# Nanobody substitutions against a Vibrio thioesterase

The target is a thioesterase from Vibrio, possibly a single domain of it.

Target sequence: MKITEFIKTFDVRFTDLNAGNHLSNHMFLAYITDHLSCYLNEHGWSLGNIYGYSTLLTEVSIKFKREVFEFDQVTLRISETNIKSRKLSIHFTATVKDKIVATSVHDYSLMKDNRISSISEDVTKLFLI

Starting nanobody, numbered sequentially along the chain: QVQLVESGGGLVQAGGSLRLSCAASGSIFNIFAMGWYRQAPGKERELVAAIISEGTTYYADSVKGRFTISRDNAKNTVYLQMNSLKPEDTAVYYCNFDVLSDDGGYDDGDEYWGKGTPVTVSS

A model of the two together, with the target as the first chain:
């Protein structure tokens, strides 16, 4: 299964809401992290162990377009990946009822022995689109 | 008073191709995404393809690999190349420009919609 084919939907819960009664920004980040964790688990890996490397999230850029409310079904997709020698960028798109509600870009480094490593061919294959 | 104008629809045989175009009549600022929706008779309008402002593309699963969205930034124009068309692609196709709110709060932004261009794919 390619990473762009790994699609998950979640229902927004009361405990996901902020004081303004819409999905909290930190809960959106939590669902994205869970999405990537689930994908890696399907391939026998984890965020803490991909071929012996751990992941380090170095930058997140999120654009919110629409508020998301309790009982909305949010569908998460990975729409793009970009791999450079030491940086993996993953692009997420969230929809509710076929409207794009948010997009984000998450930059990761891979770590081994407390050092940032070049991204190997084995790791690259997990994120090819 | 900005208007979106679609063109390129029509009647085509299954397996054929069409190229849809959509142009804005003026300047639109703070674009979040440009894209295409479609609506078949008796069905809800669905998102077909979009280009998000940083250049990332989105495709519905039903059209992925057959349709290609592109844009001309100089003209505020978006295109949809539709290849390997199927009778199930028969619908009215609507251009949509999705715009960020100026106030930065929880408000949605404005959306601009075209009038639609019908596409019929015969078997």
């Amino acid at each position: 299964m390619k990473i762009t084919e790994f699609i998950k939907t979640f229902d927004v819960r009361f405990t996901d809401l902020n004081a303004g009664n819409h999905l909290s920004n930190h809960m959106f980040l939590a669902y994205i992290t869970d999405h990537l964790s689930c994908y890696l688990n399907e391939h026998g890996w984890s965020l803490g162990n991909i071929y012996g490397y751990s992941t380090l999230l170095t930058e997140v850029s999120i654009k919110f377009k629409r508020e998301v409310f309790e009982f909305d079904q949010v569908t998460l997709r990975i729409s793009e990946t970009n791999i450079k020698s030491r940086k993996l960028s993953i692009h997420f798109t969230a929809t509710v009822k076929d409207k794009i509600v948010a997009t984000s870009v998450h930059d990761y480094s891979l770590m081994k022995d407390n050092r940032i490593s070049s991204i190997s061919e084995d790791v690259t294959k997990l994120f090819l689109i | 008073q900005v208007q979106l104008v679609e063109s390129g629809g029509g009647l085509v045989q299954a397996g054929g191709s069409l190229r849809l175009s959509c142009a804005a009549s003026g300047s639109i600022f703070n674009i979040f995404a440009m894209g295409w929706y479609r609506q078949a008779p008796g069905k809800e309008r669905e998102l077909v393809a979009a280009i998000i402002s940083e250049g990332t593309t989105y495709y519905a699963d039903s059209v992925k690999g057959r349709f290609t969205i592109s844009r001309d930034n100089a003209k505020n124009t978006v295109y949809l190349q539709m290849n390997s068309l199927k009778p199930e692609d028969t619908a009215v196709y609507y251009c949509n420009f999705d715009v960020l709110s100026d106030d930065g709060g929880y408000d949605d932004g404005d959306e601009y919609w075209g009038k639609g261009t019908p596409v019929t794919v015969s078997s």

All structures and binding outcomes here come from computation, and none has been measured.

## Asp98Glu

With Asp98Glu, the binder's predicted hold on the target loosens sharply. In the baseline, which is the starting design, Asp98 in CDR3 packs against the target's Lys65 and forms salt bridges with Lys65 and Arg66. The mutant cannot be placed reliably on the target. Glutamate keeps the charge but is one methylene longer, so the position of the carboxylate probably matters.

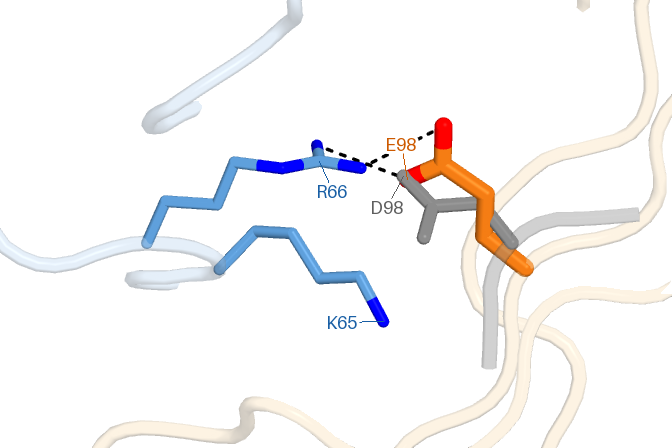
Asp98Glu beside Lys65 and Arg66, with the old side chain gray, the new one orange and target residues blue. The close-ups each come from a single predicted structure, whose polar contacts are dashed; the text counts only contacts that most of the models share.

## Asp98His

The binder is changed by Asp98His, and a severe impairment of predicted binding follows. No dependable complex emerges. Histidine is bulkier and mostly neutral, so it cannot replace the charge pairing with the target's Lys65 and Arg66.

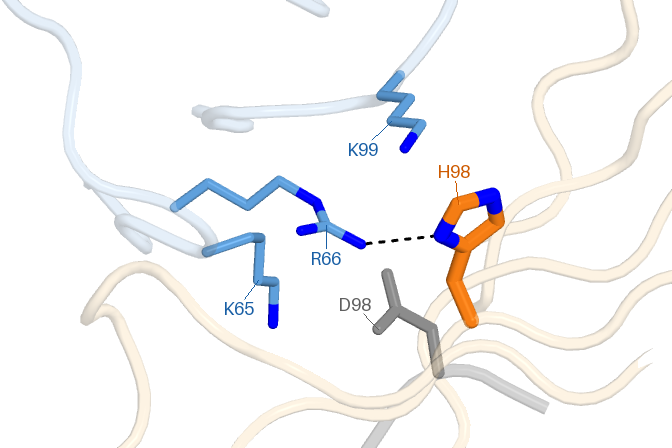
Asp98His with target Lys65, Arg66 and Lys99.

## Asp98Tyr

Carrying Asp98Tyr, the binder is expected to bind much less readily, and its placement is again uncertain. An aromatic ring can stack against lysine or arginine, but that apparently does not substitute for a compact acid beside this basic target loop.

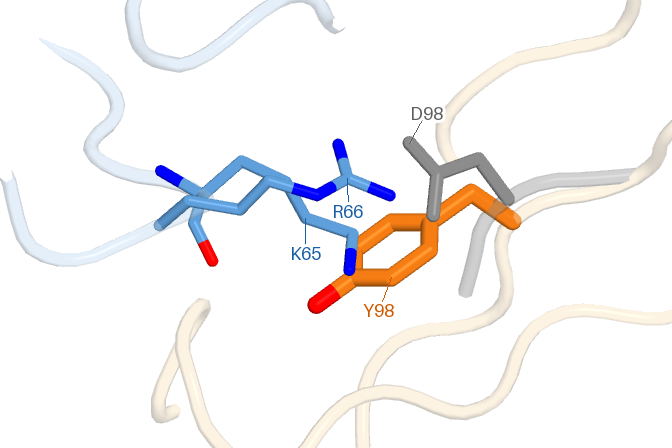
Asp98Tyr laid onto the baseline pose, with target Lys65 and Arg66.

## Asp98Glu/Asp108Gln

With Asp98Glu/Asp108Gln in place, the binder falls far below the baseline in predicted binding. Asp108, also in CDR3, only grazes the target's Arg66 in the baseline, and glutamine removes its charge. The mutant has no trustworthy pose. Asp98Glu does comparable damage alone, so we learn only that Gln108 fails to rescue it.

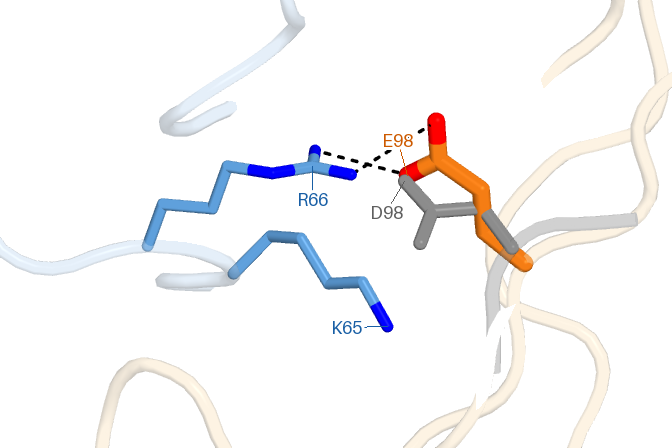
The Asp98Glu substitution of this mutant, with target Lys65 and Arg66.

## Phe32Tyr/Ile52Leu

For Phe32Tyr/Ile52Leu, predicted binding deteriorates greatly relative to the baseline. Phe32 in CDR1 normally rests on the target's Lys65 and Ile100, and Ile52 in CDR2 on its Ile100 and Thr103. No reliable arrangement is found for the mutant. The added hydroxyl or leucine's different branching could disturb this largely nonpolar patch, but we cannot tell which is responsible.

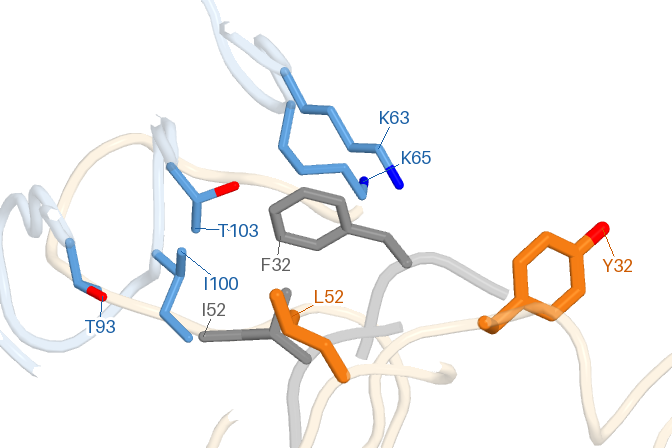
Phe32Tyr/Ile52Leu laid onto the baseline pose, with target Lys63, Lys65, Thr93, Ile100 and Thr103.

## Thr57Arg

As long as Thr57Arg is included, the binder is predicted to outbind the baseline. Thr57 in CDR2 makes only marginal contact with the target's Ser79, whereas Arg57 hydrogen-bonds through its backbone to the target's Glu80. The neighbouring binder residue, Thr56, stops packing on Ser79.

Arginine near glutamate suggests a salt bridge, but none appears. The gain may instead reflect a small shift of the loop or general electrostatic attraction. This mutant becomes the baseline.

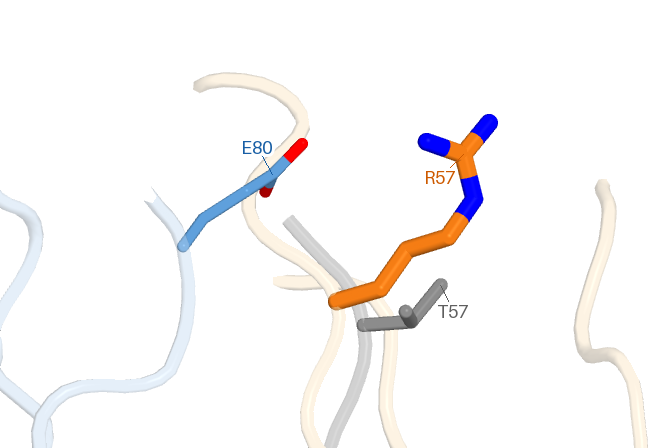
Thr57Arg with target Glu80.

## Leu100Trp/Tyr106Arg

With Leu100Trp/Tyr106Arg, the modelled hold on the target tightens. Both positions lie in CDR3. Leu100 only brushes the target's Phe64 and Lys65, while the broader tryptophan packs against Lys63, Phe64 and Lys65. Lysine's long aliphatic stem makes a good surface for an aromatic ring.

Arg106 keeps the tyrosine's hydrogen bond to the target's Asn25 and its packing on Phe64. It gives up packing on Arg66 and Glu67 but gains a main-chain hydrogen bond with Glu67. Neither substitution is tested alone, so they share the credit and both enter the baseline.

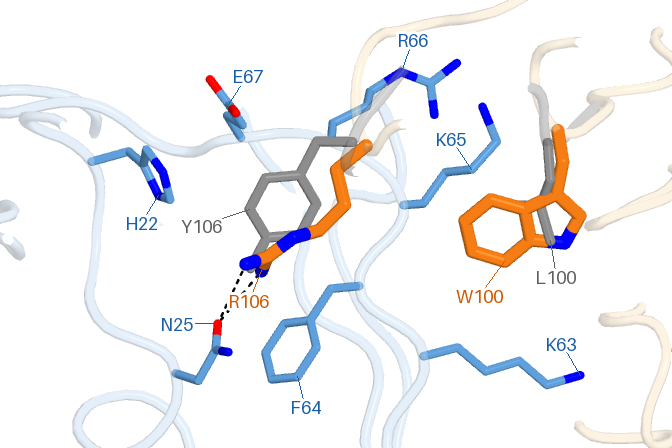
Leu100Trp/Tyr106Arg with target residues including Asn25, Lys63, Phe64, Lys65, Arg66 and Glu67.

## Asp108Val/Gly109Tyr

The binder receives Asp108Val/Gly109Tyr, and the computed result is a major impairment. In the current baseline, Asp108 forms a backbone hydrogen bond to the target's Lys65 and a salt bridge with Arg66, while Gly109 lightly touches Lys65. The mutant has no convincing pose. Valine removes the charge, and tyrosine adds bulk where glycine allowed the backbone to turn freely. Either could upset CDR3.

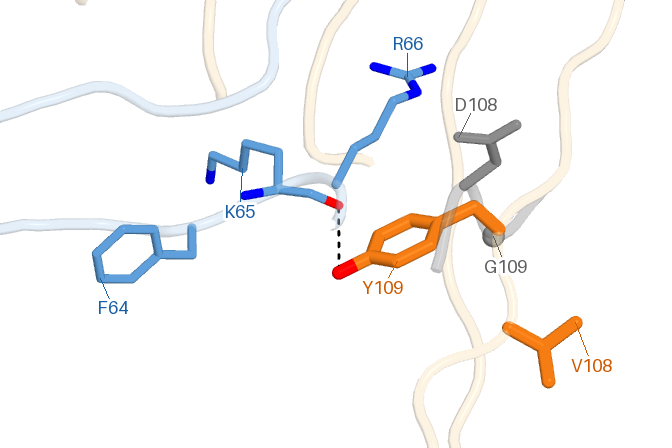
Asp108Val/Gly109Tyr with target Phe64, Lys65 and Arg66.

## Ser53Asp/Tyr58Leu

Bearing Ser53Asp/Tyr58Leu in CDR2, the binder is predicted to bind about as before. Asp53 turns serine's hydrogen bond with the target's Lys63 into a salt bridge. Leu58 still packs on the target's Arg77 and Thr93 but lacks the tyrosine's hydrogen bond to Arg77.

Elsewhere, binder Tyr37 and Ile52 gain packing on target Asp98 and Ile100, respectively. The binder loses the contacts of Phe32 with Lys63, Asp61 with Arg77, and Arg106 with Asn25. Gains and losses may cancel, and the baseline stays.

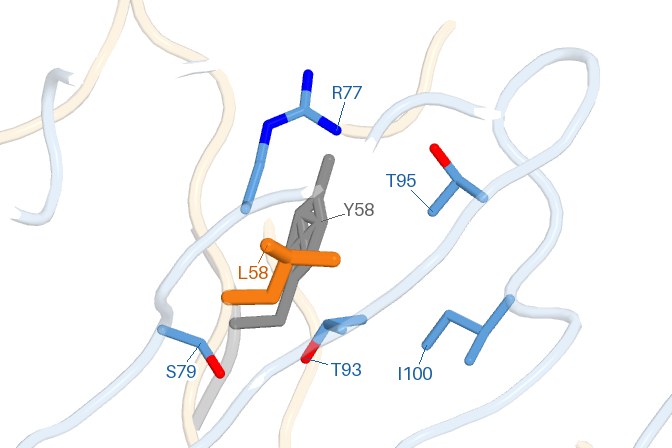
The Tyr58Leu substitution of this mutant, with target residues including Arg77, Ser79 and Thr93.

## Asp98His on the updated baseline

With Asp98His in place, the binder badly underperforms the baseline in the prediction. The salt bridges to the target's Lys65 and Arg66 are forfeited, and no reliable pose remains. The substitutions adopted so far do not seem to make this aspartate dispensable.

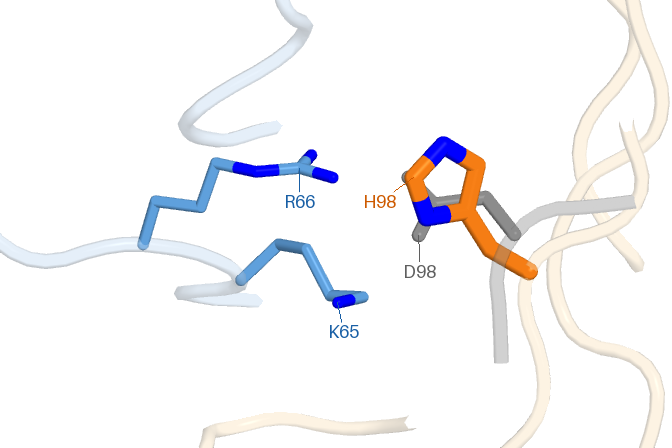
Asp98His laid onto the baseline pose, with target Lys65 and Arg66.

## Gly55Ala/Thr56Tyr

For Gly55Ala/Thr56Tyr in CDR2, computed binding deteriorates. Ala55, like glycine, scarcely reaches the target's Glu80. Thr56 packs on and hydrogen-bonds to the target's His91. Tyr56 spreads over Ser79, Glu80, His91 and Thr103, with hydrogen bonds to Thr93 and to the backbone from His91 to Thr93.

Binder Ile52 gains packing on target Ile100, but binder Glu54 loses its salt bridge with Lys63. The contacts do not readily explain the decline, a reminder that a richer network need not be a better one. Neither substitution is kept.

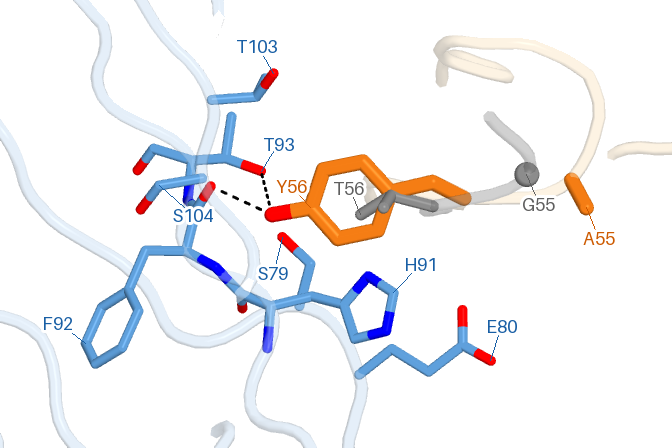
Gly55Ala/Thr56Tyr with target residues including Ser79, Glu80, His91, Phe92, Thr93 and Thr103.

## Gly55Asp

With Gly55Asp included, the binder is expected to track the baseline closely. Asp55 remains on the fringe of the target's Glu80. Binder Ile52 gains packing on target Thr93 and Ile100, while the salt bridge from binder Glu54 to Lys63 again disappears.

Position 55 evidently tolerates a side chain, and losing that salt bridge need not weaken predicted binding overall. The baseline keeps glycine.

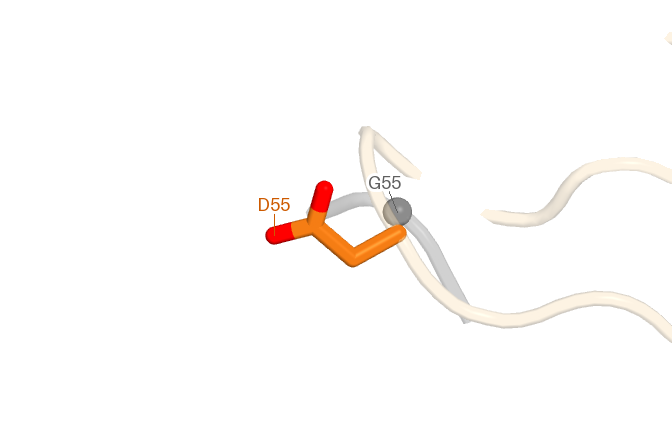
Gly55Asp, with no target residue close enough to be drawn.

## Asp98Gly

With Asp98Gly, the predicted hold loosens drastically, leaving no credible complex. Glycine cannot crowd the target's Lys65 and Arg66, so excess bulk cannot explain every loss at this position. Together, the replacements suggest a need for both aspartate's charge and its short reach.

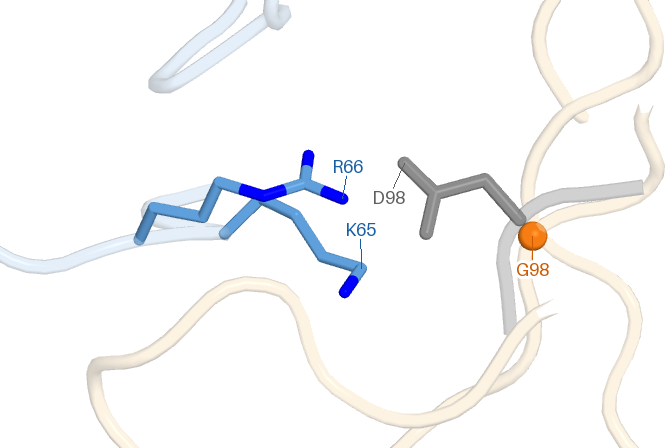
Asp98Gly laid onto the baseline pose, with target Lys65 and Arg66.

## Ile52Phe/Thr56Tyr

The binder is changed by Ile52Phe/Thr56Tyr, and predicted binding is enhanced. Ile52 packs only on the target's Thr103 in the baseline, whereas Phe52 also covers His91 and Ile100. Tyr56 gives up threonine's hydrogen bond to His91 and packs on Glu80, His91 and Val105. Binder Tyr58 now also packs on target Ser79, and framework Lys64 on target Thr4.

Flat rings plausibly suit this face of the target's strands. Tyr56 sits differently here than in Gly55Ala/Thr56Tyr, so its value may depend on its neighbours. Both substitutions join the baseline.

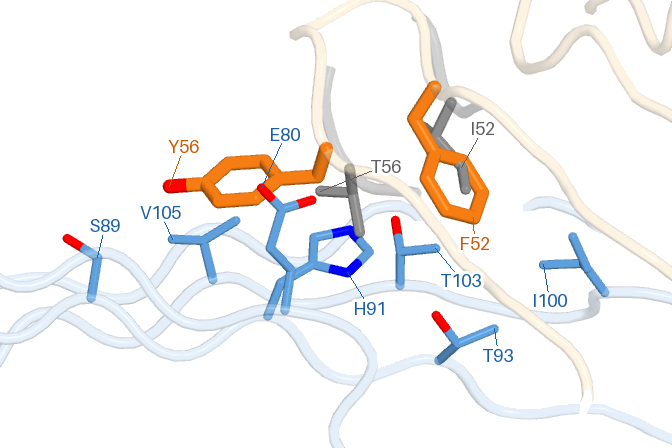
Ile52Phe/Thr56Tyr with target residues including Glu80, His91, Ile100, Thr103 and Val105.

## Phe52Ser

Given Phe52Ser, the binder is predicted to bind far less readily, and its position on the target becomes uncertain. Small, polar serine cannot cover the target's His91, Ile100 and Thr103 as the ring does. This single substitution supports the inference that position 52 needs nonpolar bulk.

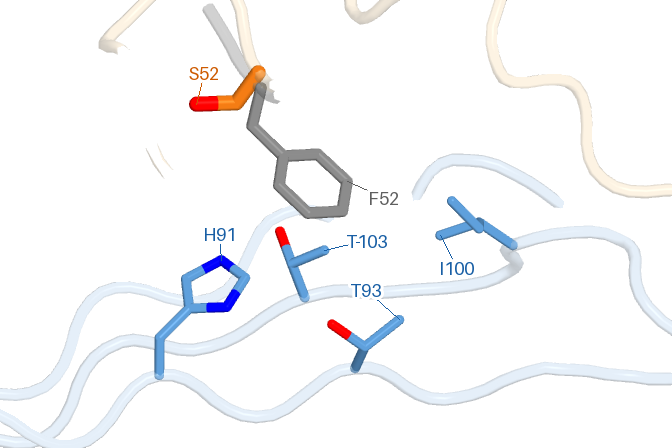
Phe52Ser laid onto the baseline pose, with target His91, Thr93, Ile100 and Thr103.

## Phe32Gly/Tyr56Arg

With Phe32Gly/Tyr56Arg in place, the binder greatly underperforms the baseline in modelled binding. Glycine removes the ring that lies against the target's Lys63, Lys65, Ile100 and Thr103. Arginine puts a flexible, charged chain where tyrosine packs on Glu80, His91 and Val105. No dependable pose results, and the damage cannot be assigned to either substitution alone.

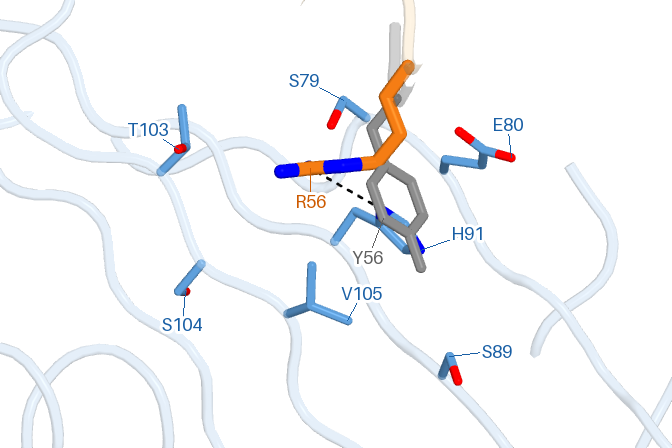
The Tyr56Arg substitution of this mutant, with target residues including Glu80, His91 and Val105.

## Phe52Ile/Asp103Ser

For Phe52Ile/Asp103Ser, predicted binding deteriorates relative to the baseline. Ile52 keeps the target's Thr103 but loses His91 and Ile100. Binder Phe32 no longer packs on Lys63, and both Tyr56's packing and Arg57's backbone hydrogen bond with Glu80 are lost.

Binder position 103, in CDR3, makes no steady target contact as either residue. Removing the ring is therefore the likelier cause, although an indirect effect of Ser103 remains possible. The baseline stays.

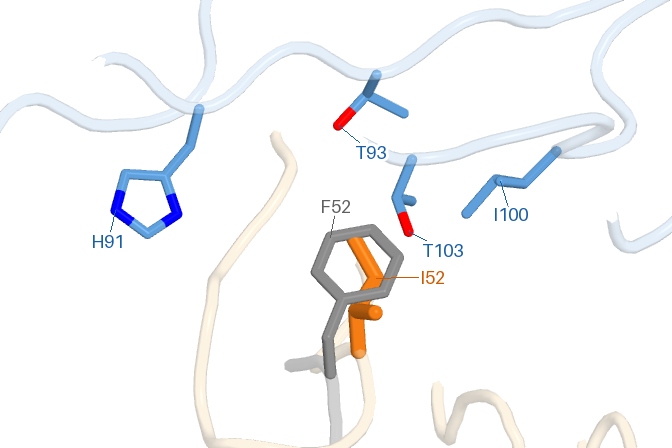
The Phe52Ile substitution of this mutant, with target His91, Thr93, Ile100 and Thr103.

## The resulting design

The best design carries Ile52Phe/Thr56Tyr/Thr57Arg/Leu100Trp/Tyr106Arg. It is predicted to bind far better than the starting nanobody, and its interface is modelled with confidence.

Final sequence: QVQLVESGGGLVQAGGSLRLSCAASGSIFNIFAMGWYRQAPGKERELVAAIFSEGYRYYADSVKGRFTISRDNAKNTVYLQMNSLKPEDTAVYYCNFDVWSDDGGRDDGDEYWGKGTPVTVSS

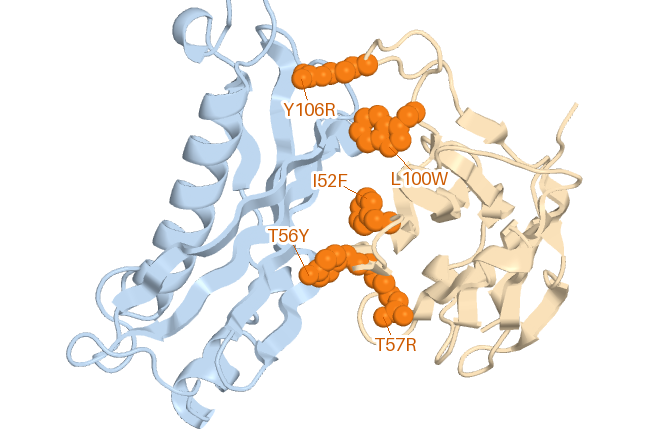
The final complex, with the target pale blue, the binder pale orange and side chains that differ from the start as orange spheres.

## What this target wants from a binder

Above all, the predictions favor aspartate at binder position 98, facing the target's Lys65 and Arg66. Binder Glu111 adds salt bridges to Arg66 and Lys99, and Ser53 and Glu54 meet Lys63.

They also favor aromatic cover: binder Phe32 and Phe52 over the target's Ile100 and Thr103, Tyr56 alongside Phe52 at His91, and Trp100 along Lys63 to Lys65. Arginine is favored at binder position 57, near Glu80, and at 106 in combination with Trp100. Binder Tyr58 contacts Arg77, while framework Tyr37 and Leu47 engage the target's own Asp98.

The predictions argue against replacing binder Asp98, even with glutamate, and against shrinking Phe52. Changes to Phe32 or the Asp108 and Gly109 pair look risky, though that evidence comes only from double mutants. Aspartate at 55, or Asp53 together with Leu58, is tolerated but brings no predicted gain.